# Nanobody substitutions at an interface with glutaredoxin-3

The target was glutaredoxin-3 from Pseudomonadota.

Target sequence: MAIVEMYKRKKGFCPYCDRAERLLRDNGCDSIRYIYVDEDPDNLEEMLSRSSQRSVPQVFINGQHVGGADALSTAAASGELGRLLSSD

Starting nanobody, numbered sequentially like the target: QVQLVESGGGMVQPGGSLRLSCAASGFTLREYSSSWVRRAPGKGPEWVSTILGRGSRISYADSVKGRFTISRDNAKNTLYLQMNSLKPEDTALYYCATIDFSDKRGEQHWGQGTQVTVSS

This is the structural model for those sequences.
């Protein structure tokens, strides 16, 4: 099963995070490893280092950076998201 | 002038070990978060490991945990990746990358990569 990591905020309203979660689950993701950027400033620095992005959400599948909700939507439409989630 | 130069790649049998180096010039590695990223043939870039700048946090991709160790020698301004128990799927071009973790413009630097080939 693919290892899925998502950087998000634990508290507060984040509709892009909600949409990203739905896209992942709709395309076969059974579990998501969450990293909460508002609990530990090191988590935010790590997200920036791995993604070059300062905004949540940021999603990684098997270590490959996919991006946020818009990037996931594009990947789902092209079939790439399903391919990434079904890889070993 | 900012520069990152990777070295230490090569061909090794499964189960073998290599140590990659990334020498930085023109800036101080301790001021930046540093990562190893690899690109296997026909695949996109895959994050391997990060060591945060002034913090001590180190993190690894699940695929390399327990086998790879990232470290930084601030006196030599050099980032390292010790790779043990190498597998054919570790075959890739390995890059070091740095990014400014402060409120600056998010300046990012990359090396040119060093090839690691794991094959019988």
């Amino acid at each position: 099963m693919a290892i899925v990591e998502m950087y998000k905020r634990k508290k507060g309203f984040c509709p892009y995070c909600d949409r990203a979660e739905r896209l992942l689950r709709d395309n076969g993701c059974d579990s998501i490893r969450y990293i909460y950027v508002d609990e530990d400033p090191d988590n935010l620095e790590e997200m920036l280092s791995r993604s070059s992005q300062r905004s949540v959400p940021q999603v990684f599948i098997n270590g490959q950076h996919v991006g946020g909700a818009d990037a996931l939507s594009t990947a789902a439409a092209s079939g790439e998201l399903g391919r990434l989630l079904s890889s070993d | 002038q900012v520069q990152l130069v990777e070295s230490g790649g090569g061909m090794v049998q499964p189960g073998g070990s290599l140590r990659l180096s990334c020498a930085a010039s023109g800036f101080t590695l301790r001021e930046y978060s540093s990562s190893w990223v690899r690109r296997a043939p026909g695949k996109g870039p895959e994050w391997v490991s990060t060591i945060l700048g002034r913090g001590s946090r180190i993190s690894y991709a699940d695929s390399v945990k327990g086998r790879f160790t990232i470290s930084r020698d601030n006196a030599k301004n050099t980032l390292y990746l010790q790779m043990n128990s190498l597998k054919p799927e570790d075959t890739a071009l390995y890059y070091c990358a740095t990014i400014d973790f402060s409120d600056k413009r998010g300046e990012q630097h990359w090396g040119q990569g060093t090839q690691v080939t794991v094959s019988s």

Every structure and outcome described here was computed, and none was measured in an experiment.

## CDR2, its neighbors and the target's acidic patch

The first candidate was L52→H + F101→K. In the starting design, our initial reference, L52 in CDR2 rested against target D42, E45 and E46, and F101 in CDR3 also leaned on E45. The prediction was that with these substitutions, binding would weaken sharply. The variant could not be placed reliably on the target. Nearby acids did not rescue the lysine, perhaps because one or both positions needed nonpolar packing.

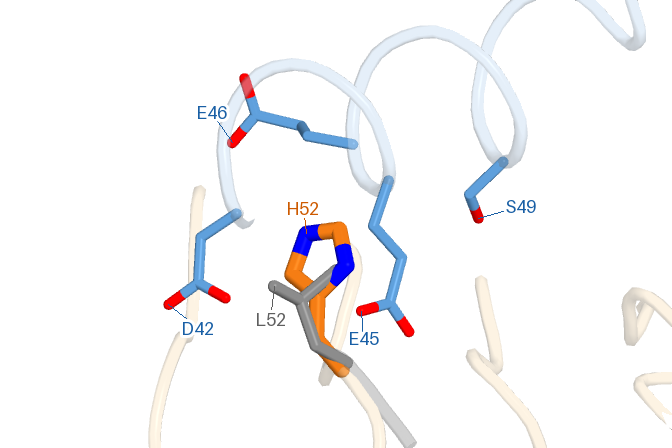
L52→H laid onto the earlier pose, with the old side chain gray, the new one orange, and target D42, E45, E46 and S49 blue. Here and below, any dashes link polar atoms that lie close in one sampled model; the text counts only contacts that most of the models share.

Next came S33→K + R57→H. S33 in CDR1 had hydrogen-bonded to target E45, while R57 in CDR2 formed salt bridges with target D40 and E46, lay against D42 and hydrogen-bonded to N43. Predicted binding was far worse than that of the reference, with no dependable pose. A short, mostly neutral histidine probably could not replace the arginine, though the lysine may also have contributed.

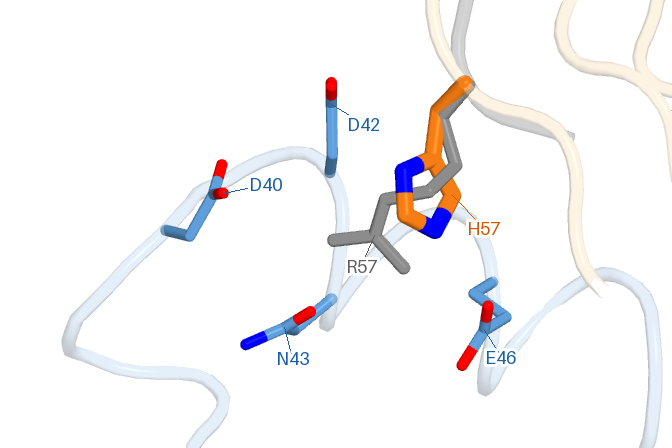
R57→H overlaid on the earlier pose beside target D40, D42, N43 and E46.

S59→Y replaced a CDR2 serine that hydrogen-bonded to target E46. The model suggested that this left affinity much lower than before. There was no trustworthy complex to inspect, but the ring was plausibly too bulky and held its hydroxyl too far out to reproduce the bond.

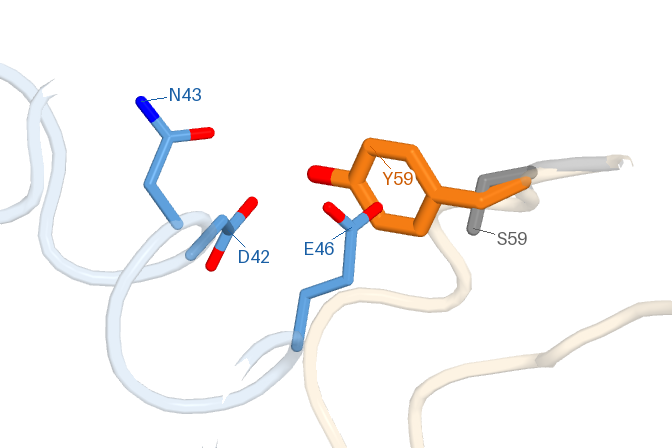
S59→Y overlaid on the earlier pose near target D42, N43 and E46.

R57→K + S102→D + D103→F changed the bridging arginine and two CDR3 residues: S102, which had no lasting contact, and D103, which grazed target R54. In simulations, this variant was predicted to bind less favorably than the reference. D102 brushed target R54, and F103 settled against target L48 and R54. K57 still met target D42 and N43 but made neither salt bridge, a loss that probably outweighed the added packing.

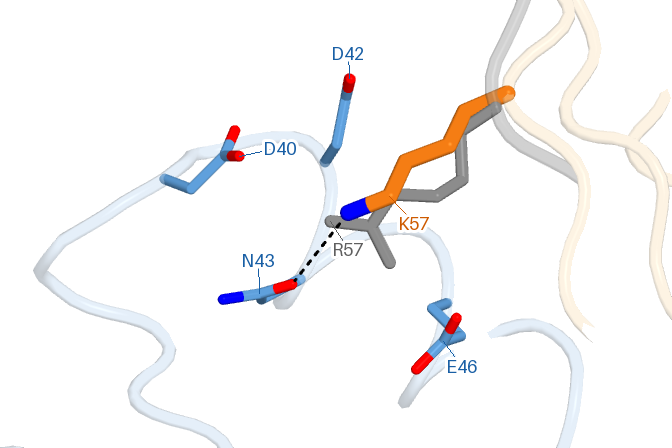
R57→K with target D40, D42, N43 and E46.

L52→K + I99→F altered the leucine lying on the acidic patch and a CDR3 isoleucine nestled against target L48 and S49. The pair was predicted to disfavor binding strongly, and no convincing arrangement emerged. Lost leucine packing or crowding by the phenylalanine could each have been responsible.

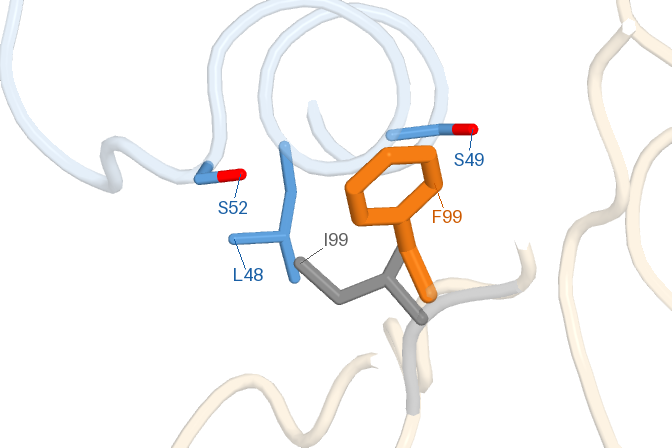
I99→F superimposed on the earlier pose with target L48, S49 and S52.

In S35→D + R57→G + S102→I, the residues replaced were a CDR1 serine hydrogen-bonded to target S49, the bridging arginine and a serine with no regular partner. This was likely a far poorer binder than the reference, according to the model, which could not settle on its position. Glycine removed the arginine side chain altogether, a plausible cause that could not be separated from the other substitutions.

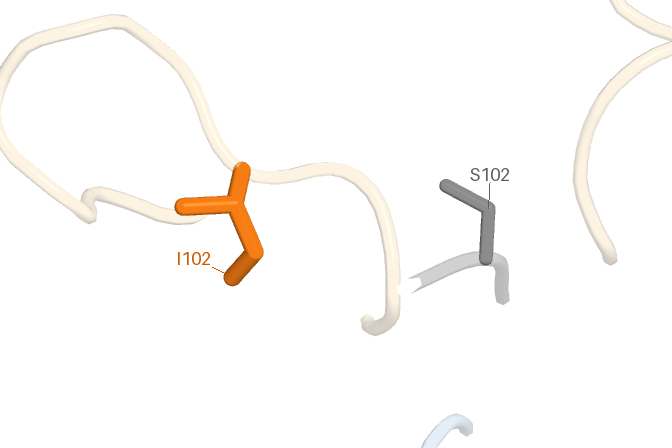
S102→I on the earlier pose, with no target residue close enough to be drawn.

R57→K then appeared alone, at the position linking target D40 and E46. With lysine there, binding was expected to weaken. The pose was uncertain this time, but the isolated substitution suggested that positive charge was not enough. Arginine's longer reach and broad guanidinium group probably let it engage several partners at once.

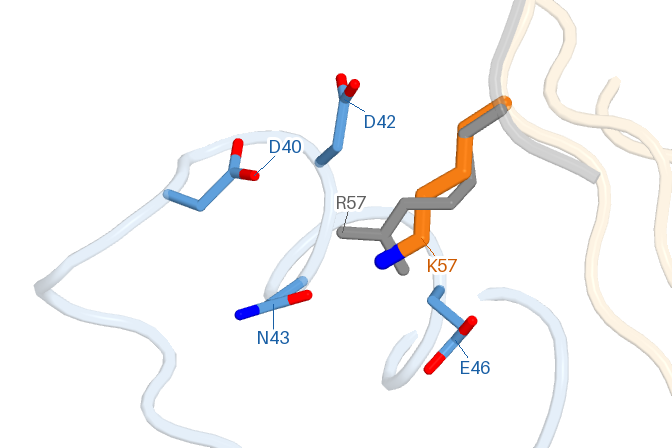
R57→K alone, shown with target D40, D42, N43 and E46.

## CDR3 and the target surface from E45 to R54

I99→V + F101→Y trimmed the side chain against target L48 and S49 and added a hydroxyl to the ring on target E45. Computed binding was better than that of the reference, and both substitutions were carried forward. V99 and Y101 kept the same partners, while binder Q108 gained packing against target S52. The loop may have seated more comfortably, though neither substitution could be credited alone.

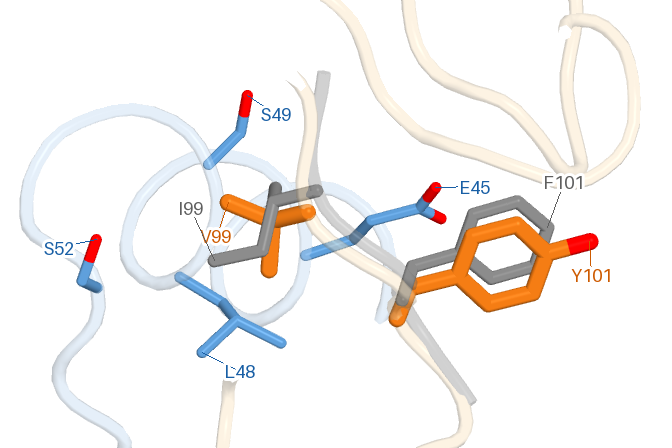
I99→V + F101→Y with target E45, L48, S49 and S52.

On this new reference, R54→Y + Y101→N replaced the binder's own R54, a CDR2 residue that only skimmed target E45, and the tyrosine resting on that glutamate. Modelled affinity ended up far lower than before, without a credible pose. Both candidates that removed the ring at 101 had fared badly, hinting that it mattered, although each carried a second substitution.

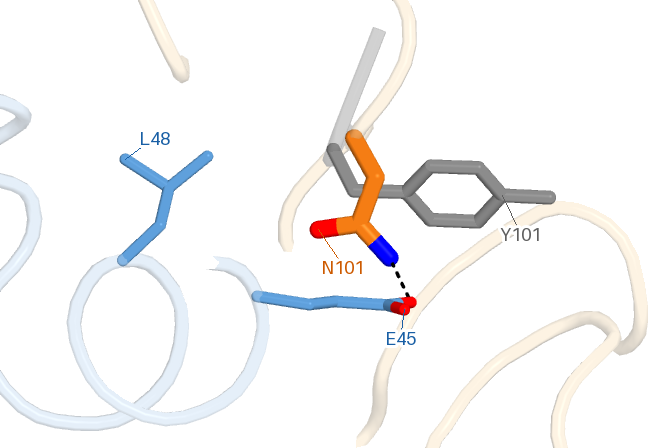
Y101→N beside target E45 and L48.

S33→G + D103→S + Q108→K changed a set of hydrogen-bonding residues. S33 had bonded to target E45, D103 had made a backbone hydrogen bond with target R54, and Q108 had both bonded to and leaned on target S52. The variant was predicted to bind more favorably and became the reference.

G33 now only grazed target S49, as S103 did target R54 and K108 did target R50 through S52. Binder S35 lost its bond to target S49, while Y101 gained packing on target L48. The glycine may have given the ring room to shift, but these mostly lighter contacts did not readily explain the gain.

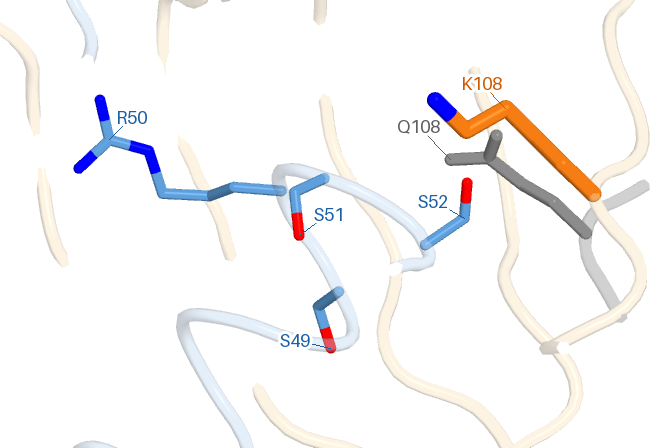
Q108→K near target S49, R50, S51 and S52.

V99→T + K104→R exchanged a valine now lying against target S49 and S52 and a CDR3 lysine in glancing contact with target R54. Together they disfavored binding in the model. Yet T99 contacted target L48 and S49 and bonded to the S49 backbone. Hydrogen bonds involving backbone also appeared from binder R104, G106 and K108 to target R54, S52 and R50, respectively. The cost of stripping water from threonine's hydroxyl may have exceeded what those bonds returned.

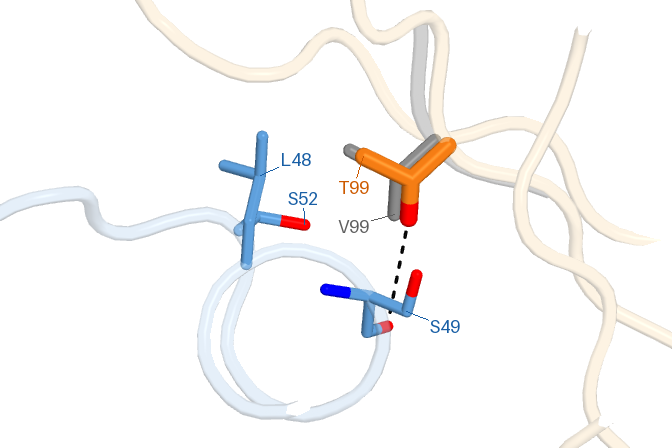
V99→T with target L48, S49 and S52.

## The loops beside target D42 and R54

G55→S added a side chain to a CDR2 glycine that had no persistent target contact. The prediction made this likely a better binder, and it was kept as the reference. S55 hydrogen-bonded to target D42. As the only substitution, it could take the credit, probably because its small hydroxyl reached the aspartate without displacing its neighbors.

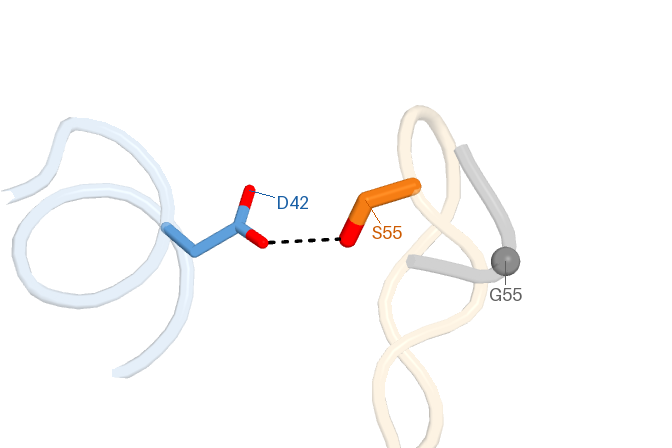
G55→S beside target D42, with the old binder laid onto the new pose.

R30→S + G106→H involved a CDR1 arginine with no stable partner and a CDR3 glycine that brushed target S52. With both introduced, binding was predicted to stay about the same, so the reference stood. S30 remained unengaged, H106 lay against target R54, and binder R54 picked up target P41. Meanwhile, R57 lost its bond to the target D42 backbone, and K104 lost a backbone bond it had been making with target R54. Gains and losses may have cancelled.

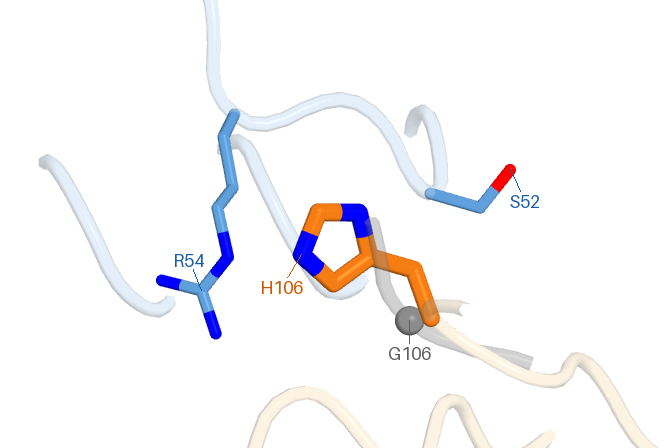
G106→H with target S52 and R54.

K104→R was then made alone, at the lysine with that backbone bond to target R54. Predicted binding was on par with the reference, and the substitution was not kept. The bond persisted, presumably indifferent to which basic side chain was present. This pointed to V99→T as the liability in the earlier pair, although the reference had since acquired S55.

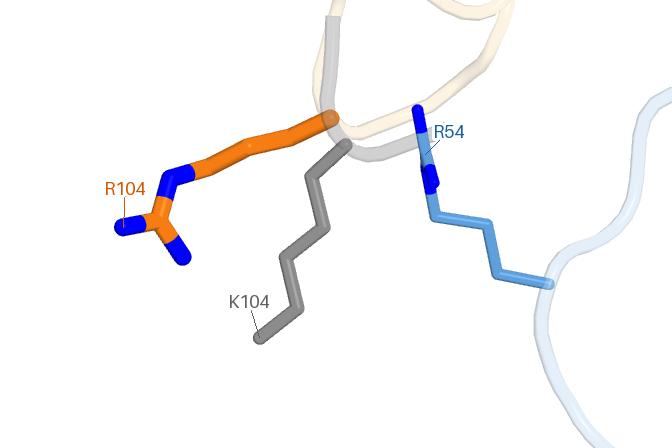
K104→R beside target R54.

L52→K + R57→H replaced the leucine against target D42, E45 and E46 and the arginine engaging target D40, D42, N43 and E46. The model put affinity far below that of the reference and found no reliable placement. Each substitution had already appeared in another strongly unfavorable pair, consistent with the patch needing particular shapes as well as complementary charge.

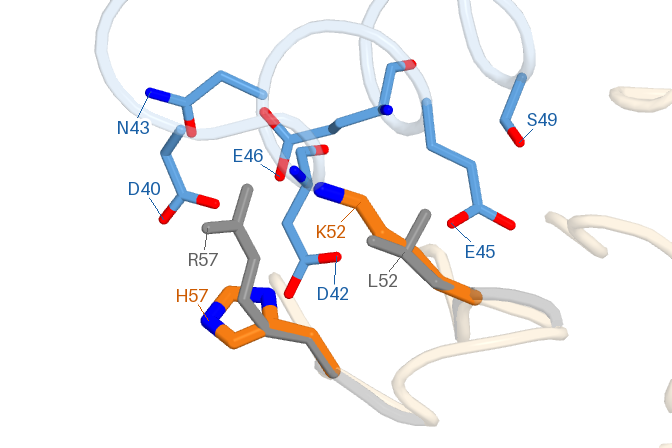
L52→K + R57→H on the earlier pose with target D40, D42, N43, E45, E46 and S49.

K104→R + G106→H combined substitutions at the lysine bonded to target R54 and the glycine skimming target S52. In simulations, the variant was predicted to bind about as favorably as the reference, which was retained. H106 pressed against target L48 and R54 and hydrogen-bonded to the latter, while R104 lost consistent contact. The loop seemed to have traded one attachment for another.

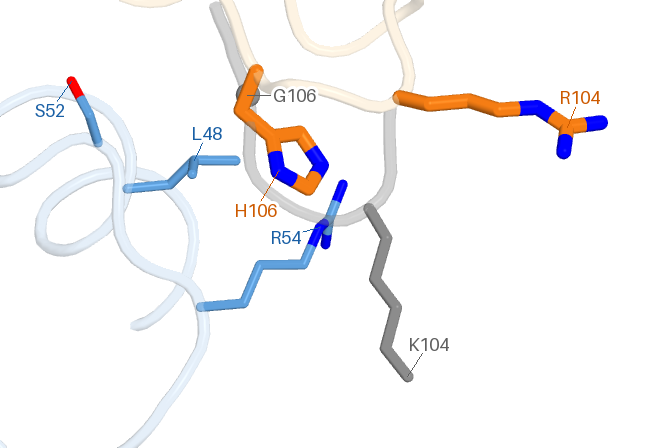
K104→R + G106→H with target L48, S52 and R54.

## The whole interface

The best design was the one reached with G55→S, carrying S33→G + G55→S + I99→V + F101→Y + D103→S + Q108→K. Its predicted binding was far better than that of the starting nanobody, with moderate confidence in the interface.

Final sequence: QVQLVESGGGMVQPGGSLRLSCAASGFTLREYGSSWVRRAPGKGPEWVSTILGRSSRISYADSVKGRFTISRDNAKNTLYLQMNSLKPEDTALYYCATVDYSSKRGEKHWGQGTQVTVSS

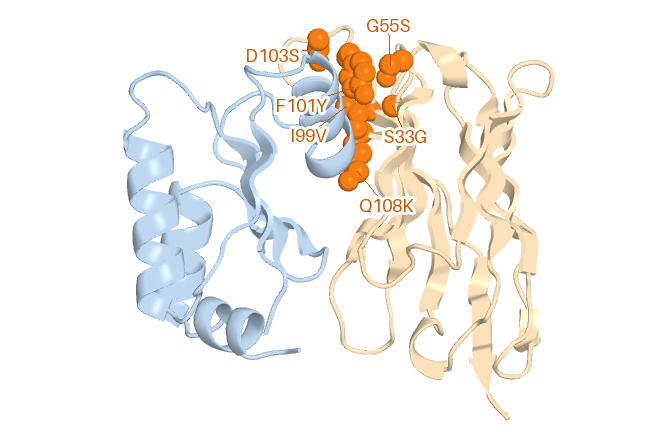
The final complex, with the target pale blue, the binder pale orange and side chains that differ from the start as orange spheres.

At the target's acidic patch, the predictions favored arginine at binder position 57, where even lysine fell short, and serines at 55 and 59 to bond with target D42 and E46. Leucine at 52 also seemed preferred, although it was never changed alone. Framework contacts, including binder W47 with target R50 and G63 and binder D62 with target I3 and R33, persisted but went untested.

Along target E45 to S52, the predictions favored a compact nonpolar residue at binder 99 and an aromatic one at 101, both inferred from combined substitutions. In the final model, Y101 lay against target E45 and L48 and hydrogen-bonded to S49 and the E45 backbone. Binder positions 104 and 106, near target R54, accepted arginine and histidine without benefit. The models argued against shortening 57, adding bulk at 59, or giving up the packing at 52 and 101 for positive charge simply because the target nearby was acidic.